The target was the RRM domain of mouse G-rich sequence factor 1.

Target sequence: HFVHMRGLPFQANAQDIINFFAPLKPVRITMEYSSSGKATGEADVHFDTHEDAVAAMLKDRSHVQHRYIELFLNSCPKGK

Starting minibinder: SRVLRATVKDGGWSMRMYAEPRRDKDGNWWLELTVIATNKKGNSRIFTIYEAAKSEADALAIAELEMRDARLFPRYWLRGIMRRWLEENQ

This is the structural model for those sequences.
Amino acid sequence: HFVHMRGLPFQANAQDIINFFAPLKPVRITMEYSSSGKATGEADVHFDTHEDAVAAMLKDRSHVQHRYIELFLNSCPKGK
Amino acid sequence: SRVLRATVKDGGWSMRMYAEPRRDKDGNWWLELTVIATNKKGNSRIFTIYEAAKSEADALAIAELEMRDARLFPRYWLRGIMRRWLEENQ
Repeated sequence: HFVHMRGLPFQANAQDIINFFAPLKPVRITMEYSSSGKATGEADVHFDTHEDAVAAMLKDRSHVQHRYIELFLNSCPKGK
Repeated sequence: SRVLRATVKDGGWSMRMYAEPRRDKDGNWWLELTVIATNKKGNSRIFTIYEAAKSEADALAIAELEMRDARLFPRYWLRGIMRRWLEENQ
């Protein structure tokens, strides 16, 4: 059960993601970086239950550091 | 600090792995697992995986299992964390 995040700011860290979904508690966060260490703006977030992942989708289009965040349930869209 | 390290190679792929227990601001434990994967064309990507853990010792145990699985089944392990990149540009 995962939610894919797109649009994260380059300086976002795991704590920002934890805060974004609070009070829901992720059990795994995977953040992607280019070879230079620059964030790609994409992350996968896993939850214990399908219900929590569905509840997490209520945060779709919310903001992290003035950037709105796209969320995708159990999928990873191709392209941008 | 307690940082576990491993290097894994499979076919044309390689990866370097670093695992360290971390606490978040609420005091919850996490395993931080950093993976630097390089494909056979020489292109690299970095993934940082945070797994929820019950304690520092639990985080280290998770790290040992993940590194063991990566050594035994590197292709499947890589697919589990980087499927988007392995699918190539879609």

All structures and binding effects described here were computed, and only experiments could confirm them.

The first variant put threonine in place of the binder's Arg84 and arginine in place of its Gln90. Arg84, on helix 2, lay against target His4 and Cys76 and formed a salt bridge with target Glu32; Gln90 had no lasting contact. The prediction came out level with the starting design, which remained the baseline. Neither new residue engaged the target, suggesting that Arg84's contacts were dispensable.

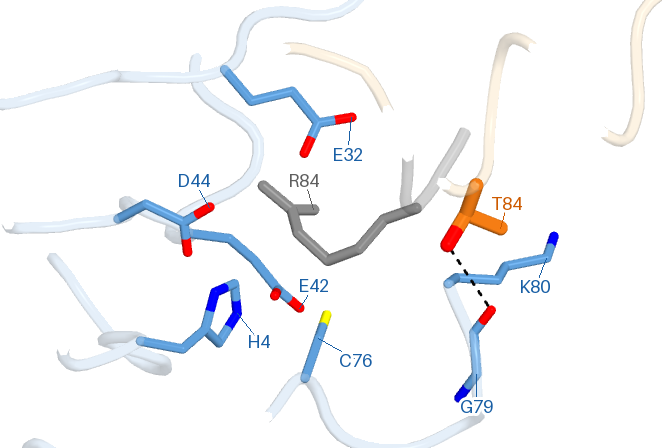
Threonine (orange) in place of Arg84 (gray), with target residues in blue, including His4, Glu32 and Cys76. Each close-up shows one of several predicted models, with close polar atoms joined by dashes; the text goes by what most predictions agree on, which may be fewer bonds.

Next came alanine in place of Ser44 and proline in place of Tyr50, both on binder strand 4. Ser44 grazed target Ser35, while Tyr50 rested against target Ala14 and Ile29 and hydrogen-bonded to the latter, backbone to backbone. The modelled interaction got far weaker. The binder could no longer be placed reliably, plausibly because proline, lacking an amide hydrogen, disrupted strand pairing.

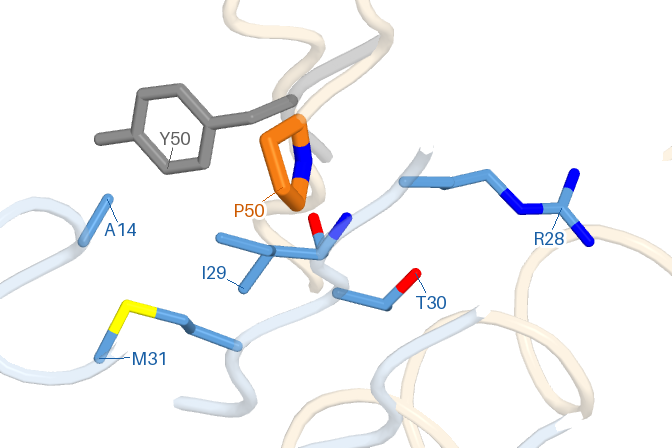
Proline in place of Tyr50, overlaid on the baseline pose near target Ala14 and Ile29.

On the same strand, methionine in place of Phe47 accompanied aspartate in place of Glu51. Phe47 contacted target Thr30 and Glu32, and Glu51 lay along target Arg28 in a salt bridge. Predicted binding hardly changed. Methionine kept both neighbours, and aspartate kept the bridge without the packing. Binder Glu66 also paired with target Arg28, perhaps compensating, while binder Arg84 left target Cys76.

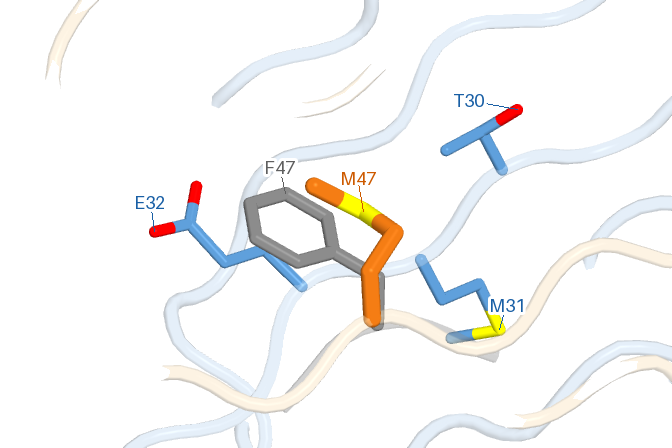
Methionine in place of Phe47, beside target Thr30, Met31 and Glu32.

Helix 2 then received phenylalanine in place of Arg83, which touched target Phe2, and leucine in place of Arg84, which reached target His4, Glu32 and Cys76. This variant came out neither ahead nor behind in the prediction. Phe83 settled against target Cys76 and Leu84 found no partner, again implying that these arginines contributed little.

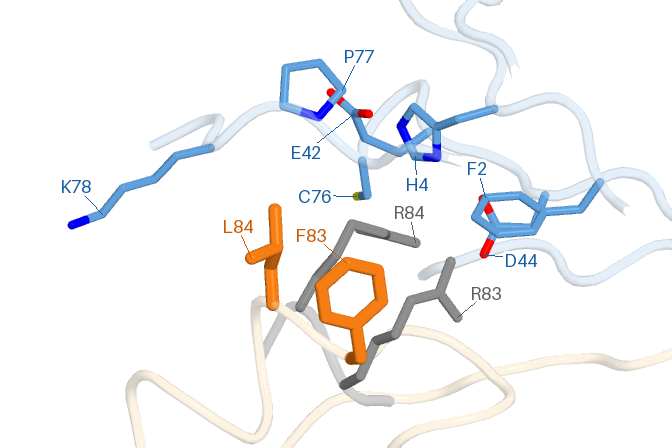
Phenylalanine and leucine in place of Arg83 and Arg84, with target Phe2, His4 and Cys76.

Glutamate in place of Tyr50 was paired with glutamine in place of Glu87. Of the original residues, only the tyrosine engaged the target, at Ala14 and Ile29. The pair was expected to hurt badly. No trustworthy bound arrangement emerged; a likely cause was the cost of bringing a carboxylate onto a nonpolar patch.

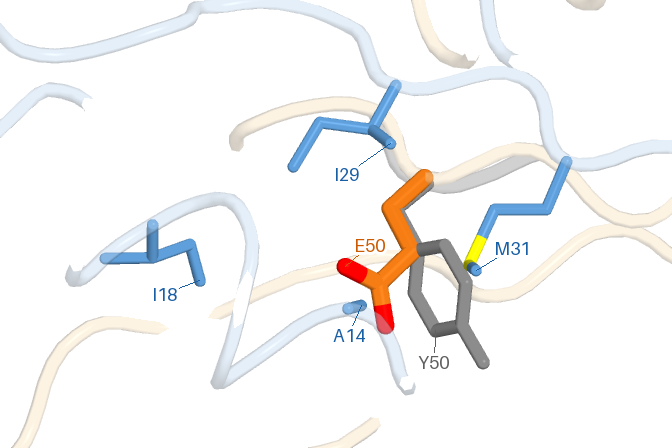
Glutamate in place of Tyr50, overlaid on the baseline pose near target Ala14, Ile18, Ile29 and Met31.

Another variant carried lysine in place of Arg16, which had no stable target contact, and proline in place of Ser44, which brushed target Ser35. The modelled interaction held steady. Pro44 sat more fully against that serine, while binder Arg45 lost its packing with target Glu32. Proline was probably tolerated here because position 44 lay outside the backbone pairing with the target.

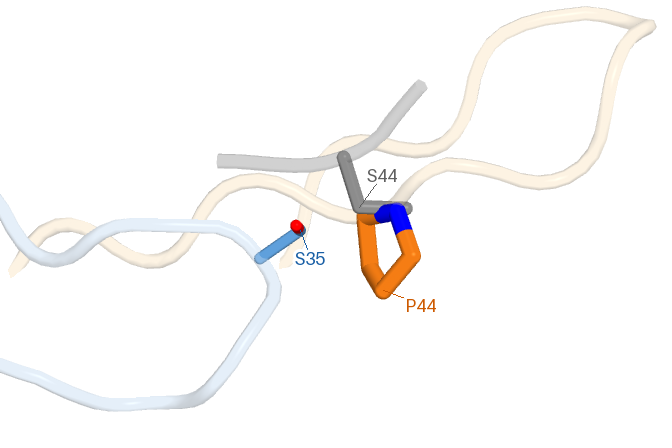
Proline in place of Ser44, next to target Ser35.

Serine went in place of both Asn39, on strand 3, and Phe73, in a loop, neither of which held on to the target. The prediction stayed about where it was. The serines made no contacts either, which presumably explained the indifference.

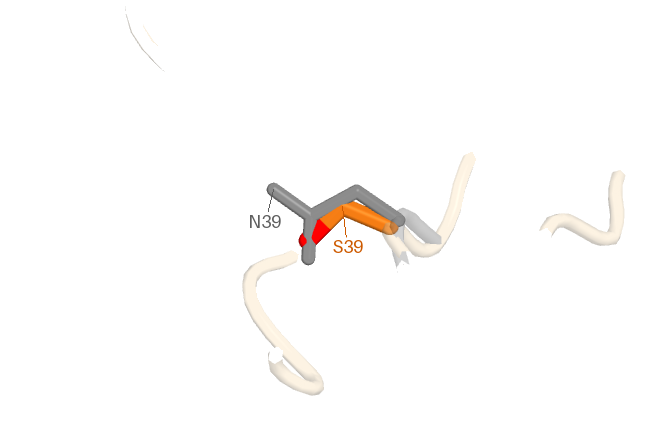
Serine in place of Asn39, with no target residue close enough to show.

Two loop mutations followed, tyrosine in place of Lys25 and aspartate in place of Gln90. Lys25 leaned on target Gln15 and made a backbone hydrogen bond to it; Gln90 had no target partner. Together they were expected neither to help nor to hurt. Tyrosine preserved both interactions, suggesting little need for lysine's charge, although binder Arg84 slipped off target Cys76.

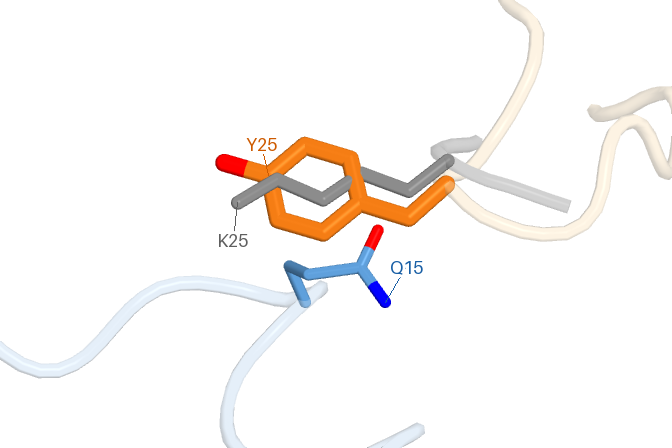
Tyrosine in place of Lys25, beside target Gln15.

Isoleucine in place of Thr48 came with methionine in place of Leu78. Thr48, on strand 4, shared a backbone hydrogen bond with target Met31, whereas the loop residue Leu78 made no persistent contact. The variant came out ahead in the prediction, and both mutations entered the baseline. Ile48 kept the hydrogen bond and added packing against target Tyr33; Met78 stayed uninvolved, and binder Phe47 lost target Thr30. Isoleucine retains threonine's strand-favoring branched shape while offering an aromatic ring more nonpolar surface, making it the likelier contributor, though it was never tested alone.

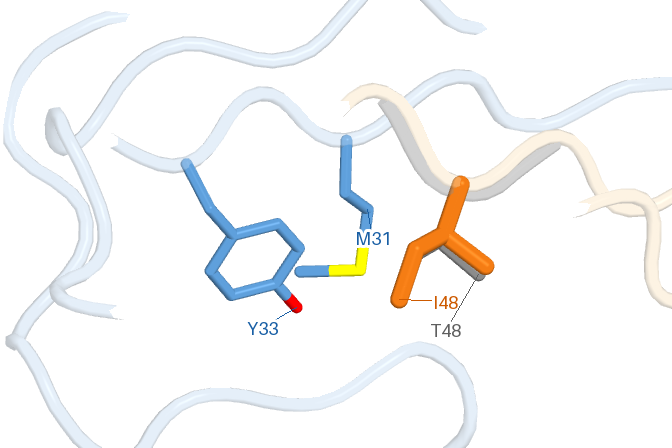
Isoleucine in place of Thr48, with target Met31 and Tyr33.

Onto this baseline went valine in place of Ala37, which lacked target contacts, and glutamate in place of Ser44, at the edge of target Ser35. Predicted binding was essentially unchanged. Val37 gained no partner and Glu44 only skimmed the same serine, as one might expect at the rim of an interface.

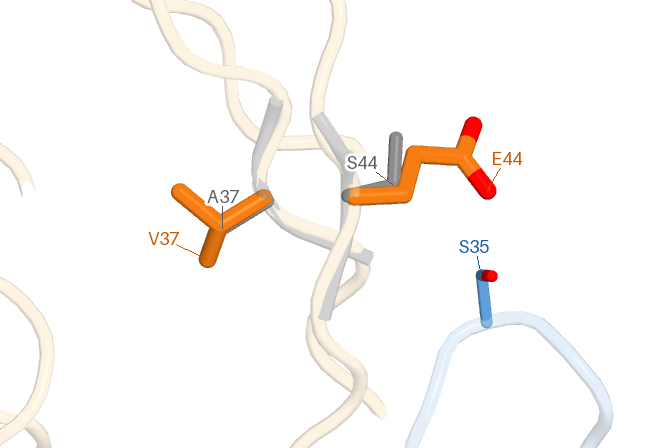
Glutamate in place of Ser44 and valine in place of Ala37, with target Ser35.

Valine in place of the noncontacting Ala37 returned, now with aspartate in place of Glu51, the partner of target Arg28. The result was a tie in the prediction. As before, the shorter acid gave up packing but kept the salt bridge, and binder Glu66 joined in. Charge seemed to matter more than reach here.

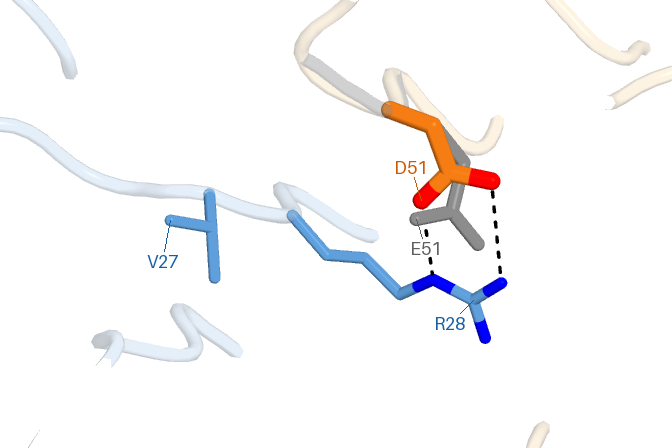
Aspartate in place of Glu51, near target Val27 and Arg28.

Strand 4 next took tyrosine in place of Ile46 and isoleucine in place of Tyr50. Ile46 paired with the backbone of target Tyr33 and touched both it and target Ser35; Tyr50 covered target Ala14 and Ile29. This variant fell far behind in the prediction. Both positions kept their backbone bonds, but Tyr46 traded target Ser35 for Gly37, and Ile50 packed only against target Ala14. Binder Lys25 also lost its hydrogen bond to target Gln15, while binder Arg45 picked up target Ser34. Poorer coverage of the nonpolar patch would fit the earlier results at position 50, though the bulkier Tyr46 may have shared the blame.

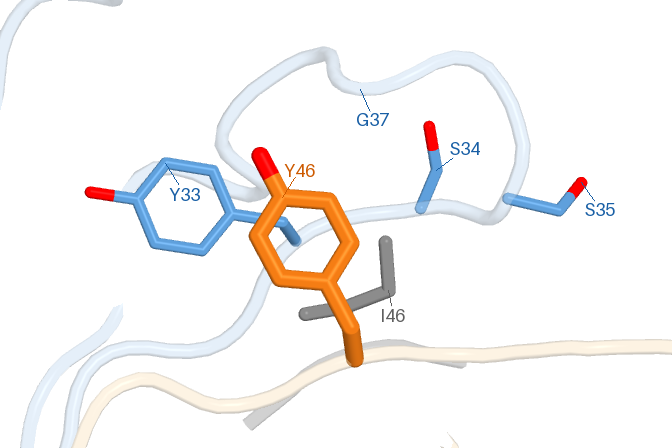
Tyrosine in place of Ile46, among target Tyr33, Ser34, Ser35 and Gly37.

In the binder's loops, lysine in place of Arg2 was combined with aspartate in place of Gly80. Arg2 had no regular contact, and Gly80 just reached target Arg28. The modelled interaction got no appreciably stronger or weaker. Asp80 did form a salt bridge with that arginine, but the cost of shedding water may have cancelled the gain.

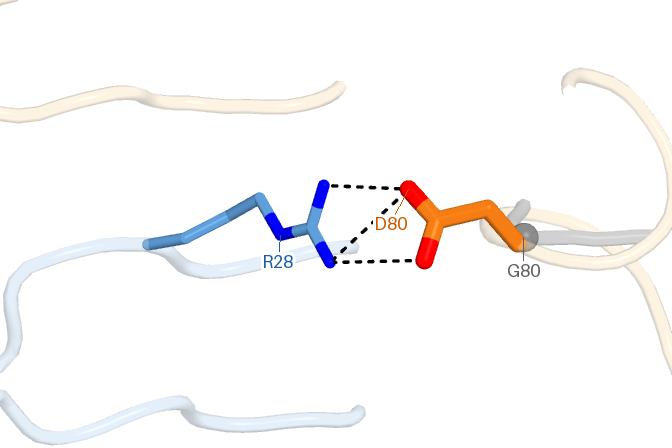
Aspartate in place of Gly80, beside target Arg28.

Serine in place of Phe73 reappeared alongside alanine in place of Ile81. Phe73 made no steady contact, and Ile81, on helix 2, lightly touched target Arg28 and Thr30. The modelled interaction got stronger, and both mutations were carried into the baseline. Ser73 remained unengaged, Ala81 grazed target Thr30, Glu32 and Asp44, and binder Arg84 lost its salt bridge to target Glu32. These contacts did not explain the gain. Since Ser73 had appeared in a neutral variant, one possibility was that the smaller alanine let the helix settle more comfortably.

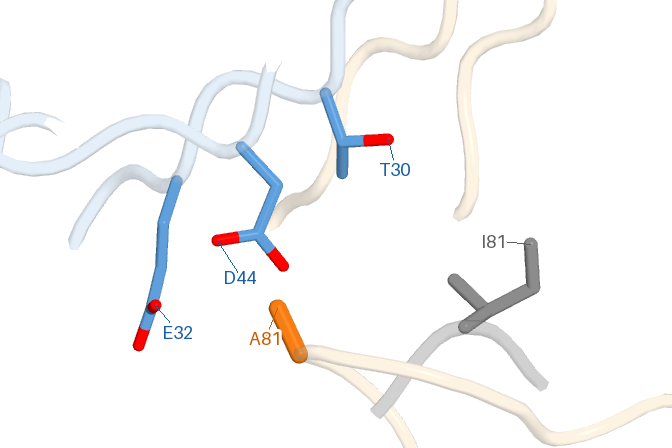
Alanine in place of Ile81, with the previous binder overlaid on the new pose near target Thr30, Glu32 and Asp44.

The next variant had alanine in place of Lys25, the neighbour of target Gln15, and aspartate in place of Glu87, which had no target partner. Little moved in the prediction. Even alanine kept the packing and backbone hydrogen bond, so this contact probably depended more on the loop's position than on its side chain.

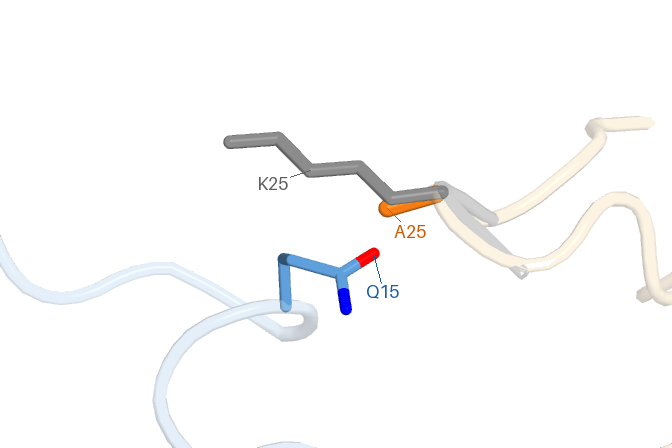
Alanine in place of Lys25, next to target Gln15.

Threonine in place of Val35 was then tried with aspartate in place of Glu51. Val35, on strand 3, had no lasting target contact; Glu51 packed and paired with target Arg28. The combination came out behind in the prediction. Asp51 and binder Glu66 again bridged to that arginine, binder Tyr50 gained target Met31, and binder Arg84 lost target Cys76. Because Asp51 had been tolerated twice, albeit on earlier baselines, suspicion fell on the polar Thr35, which might have unsettled the binder's own fold.

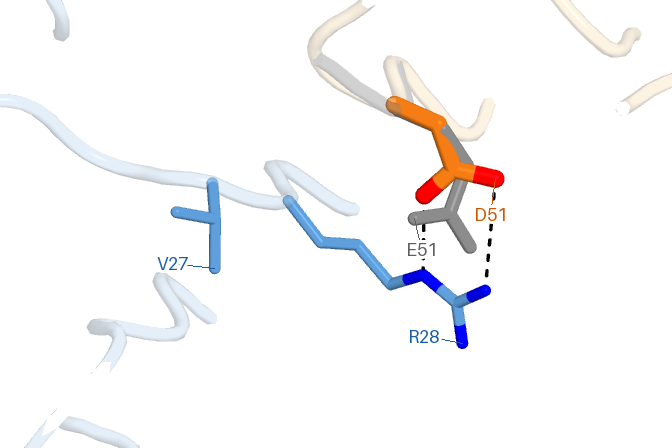
Aspartate in place of Glu51, with target Val27 and Arg28.

Methionine in place of Arg45 was coupled with glycine in place of Tyr50. Arg45 lay against target Glu32 in a salt bridge, and Tyr50 sat over target Ala14 and Ile29. These mutations were expected to hurt severely. Gly50 retained the backbone bond but none of the packing, and Met45 shifted to target Tyr33. Binder Ala81 gained packing with target Glu32 and a backbone hydrogen bond to target Asp44, while binder Arg84 left target Cys76. Backbone pairing apparently could not make up for losing the ring and the salt bridge together.

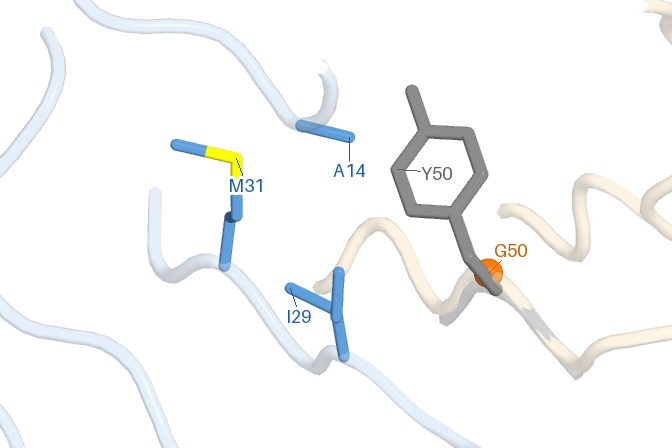
Glycine in place of Tyr50, near target Ala14, Ile29 and Met31.

The best design therefore carried isoleucine in place of Thr48, serine in place of Phe73, methionine in place of Leu78 and alanine in place of Ile81. It came out far ahead of the start in the prediction, with a confidently modelled interface.

Final sequence: SRVLRATVKDGGWSMRMYAEPRRDKDGNWWLELTVIATNKKGNSRIFIIYEAAKSEADALAIAELEMRDARLSPRYWMRGAMRRWLEENQ

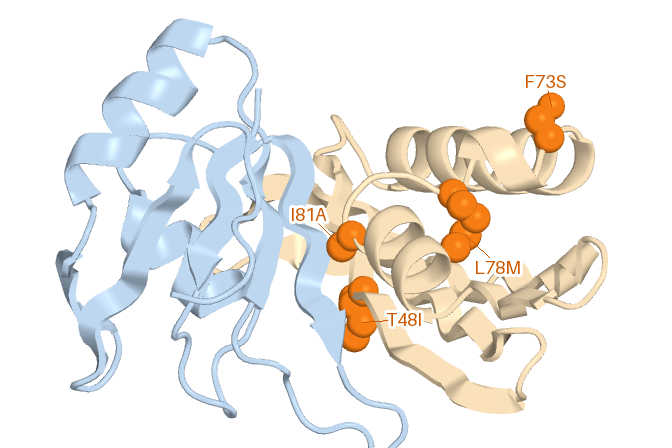
The final complex, with the target pale blue, the binder pale orange and the mutated side chains as orange spheres.

The predictions favored a binder that paired a strand with the target, using the backbones of binder positions 46, 48, 50 and 52 against target Tyr33, Met31, Ile29 and Val27, respectively. The preferred side chains were isoleucines at 46 and 48 against target Tyr33, and tyrosine at 50 over target Ala14 and Ile29. Complementary charges flanked them, with binder Arg45 facing target Glu32 and an acid at 51 facing target Arg28. Binder Trp30, against target Ile18 and Pro26, and Ile49, against target Arg28 and Thr30, added packing but were never varied. A small residue at binder position 81 appeared useful, while positions 25, 44, 83 and 84 tolerated quite different chemistry, and an extra salt bridge from position 80 brought no evident benefit. The predictions cautioned tentatively against a polar residue at 35, and most strongly against giving up Tyr50: every variant that replaced it, always alongside another mutation, fell far behind.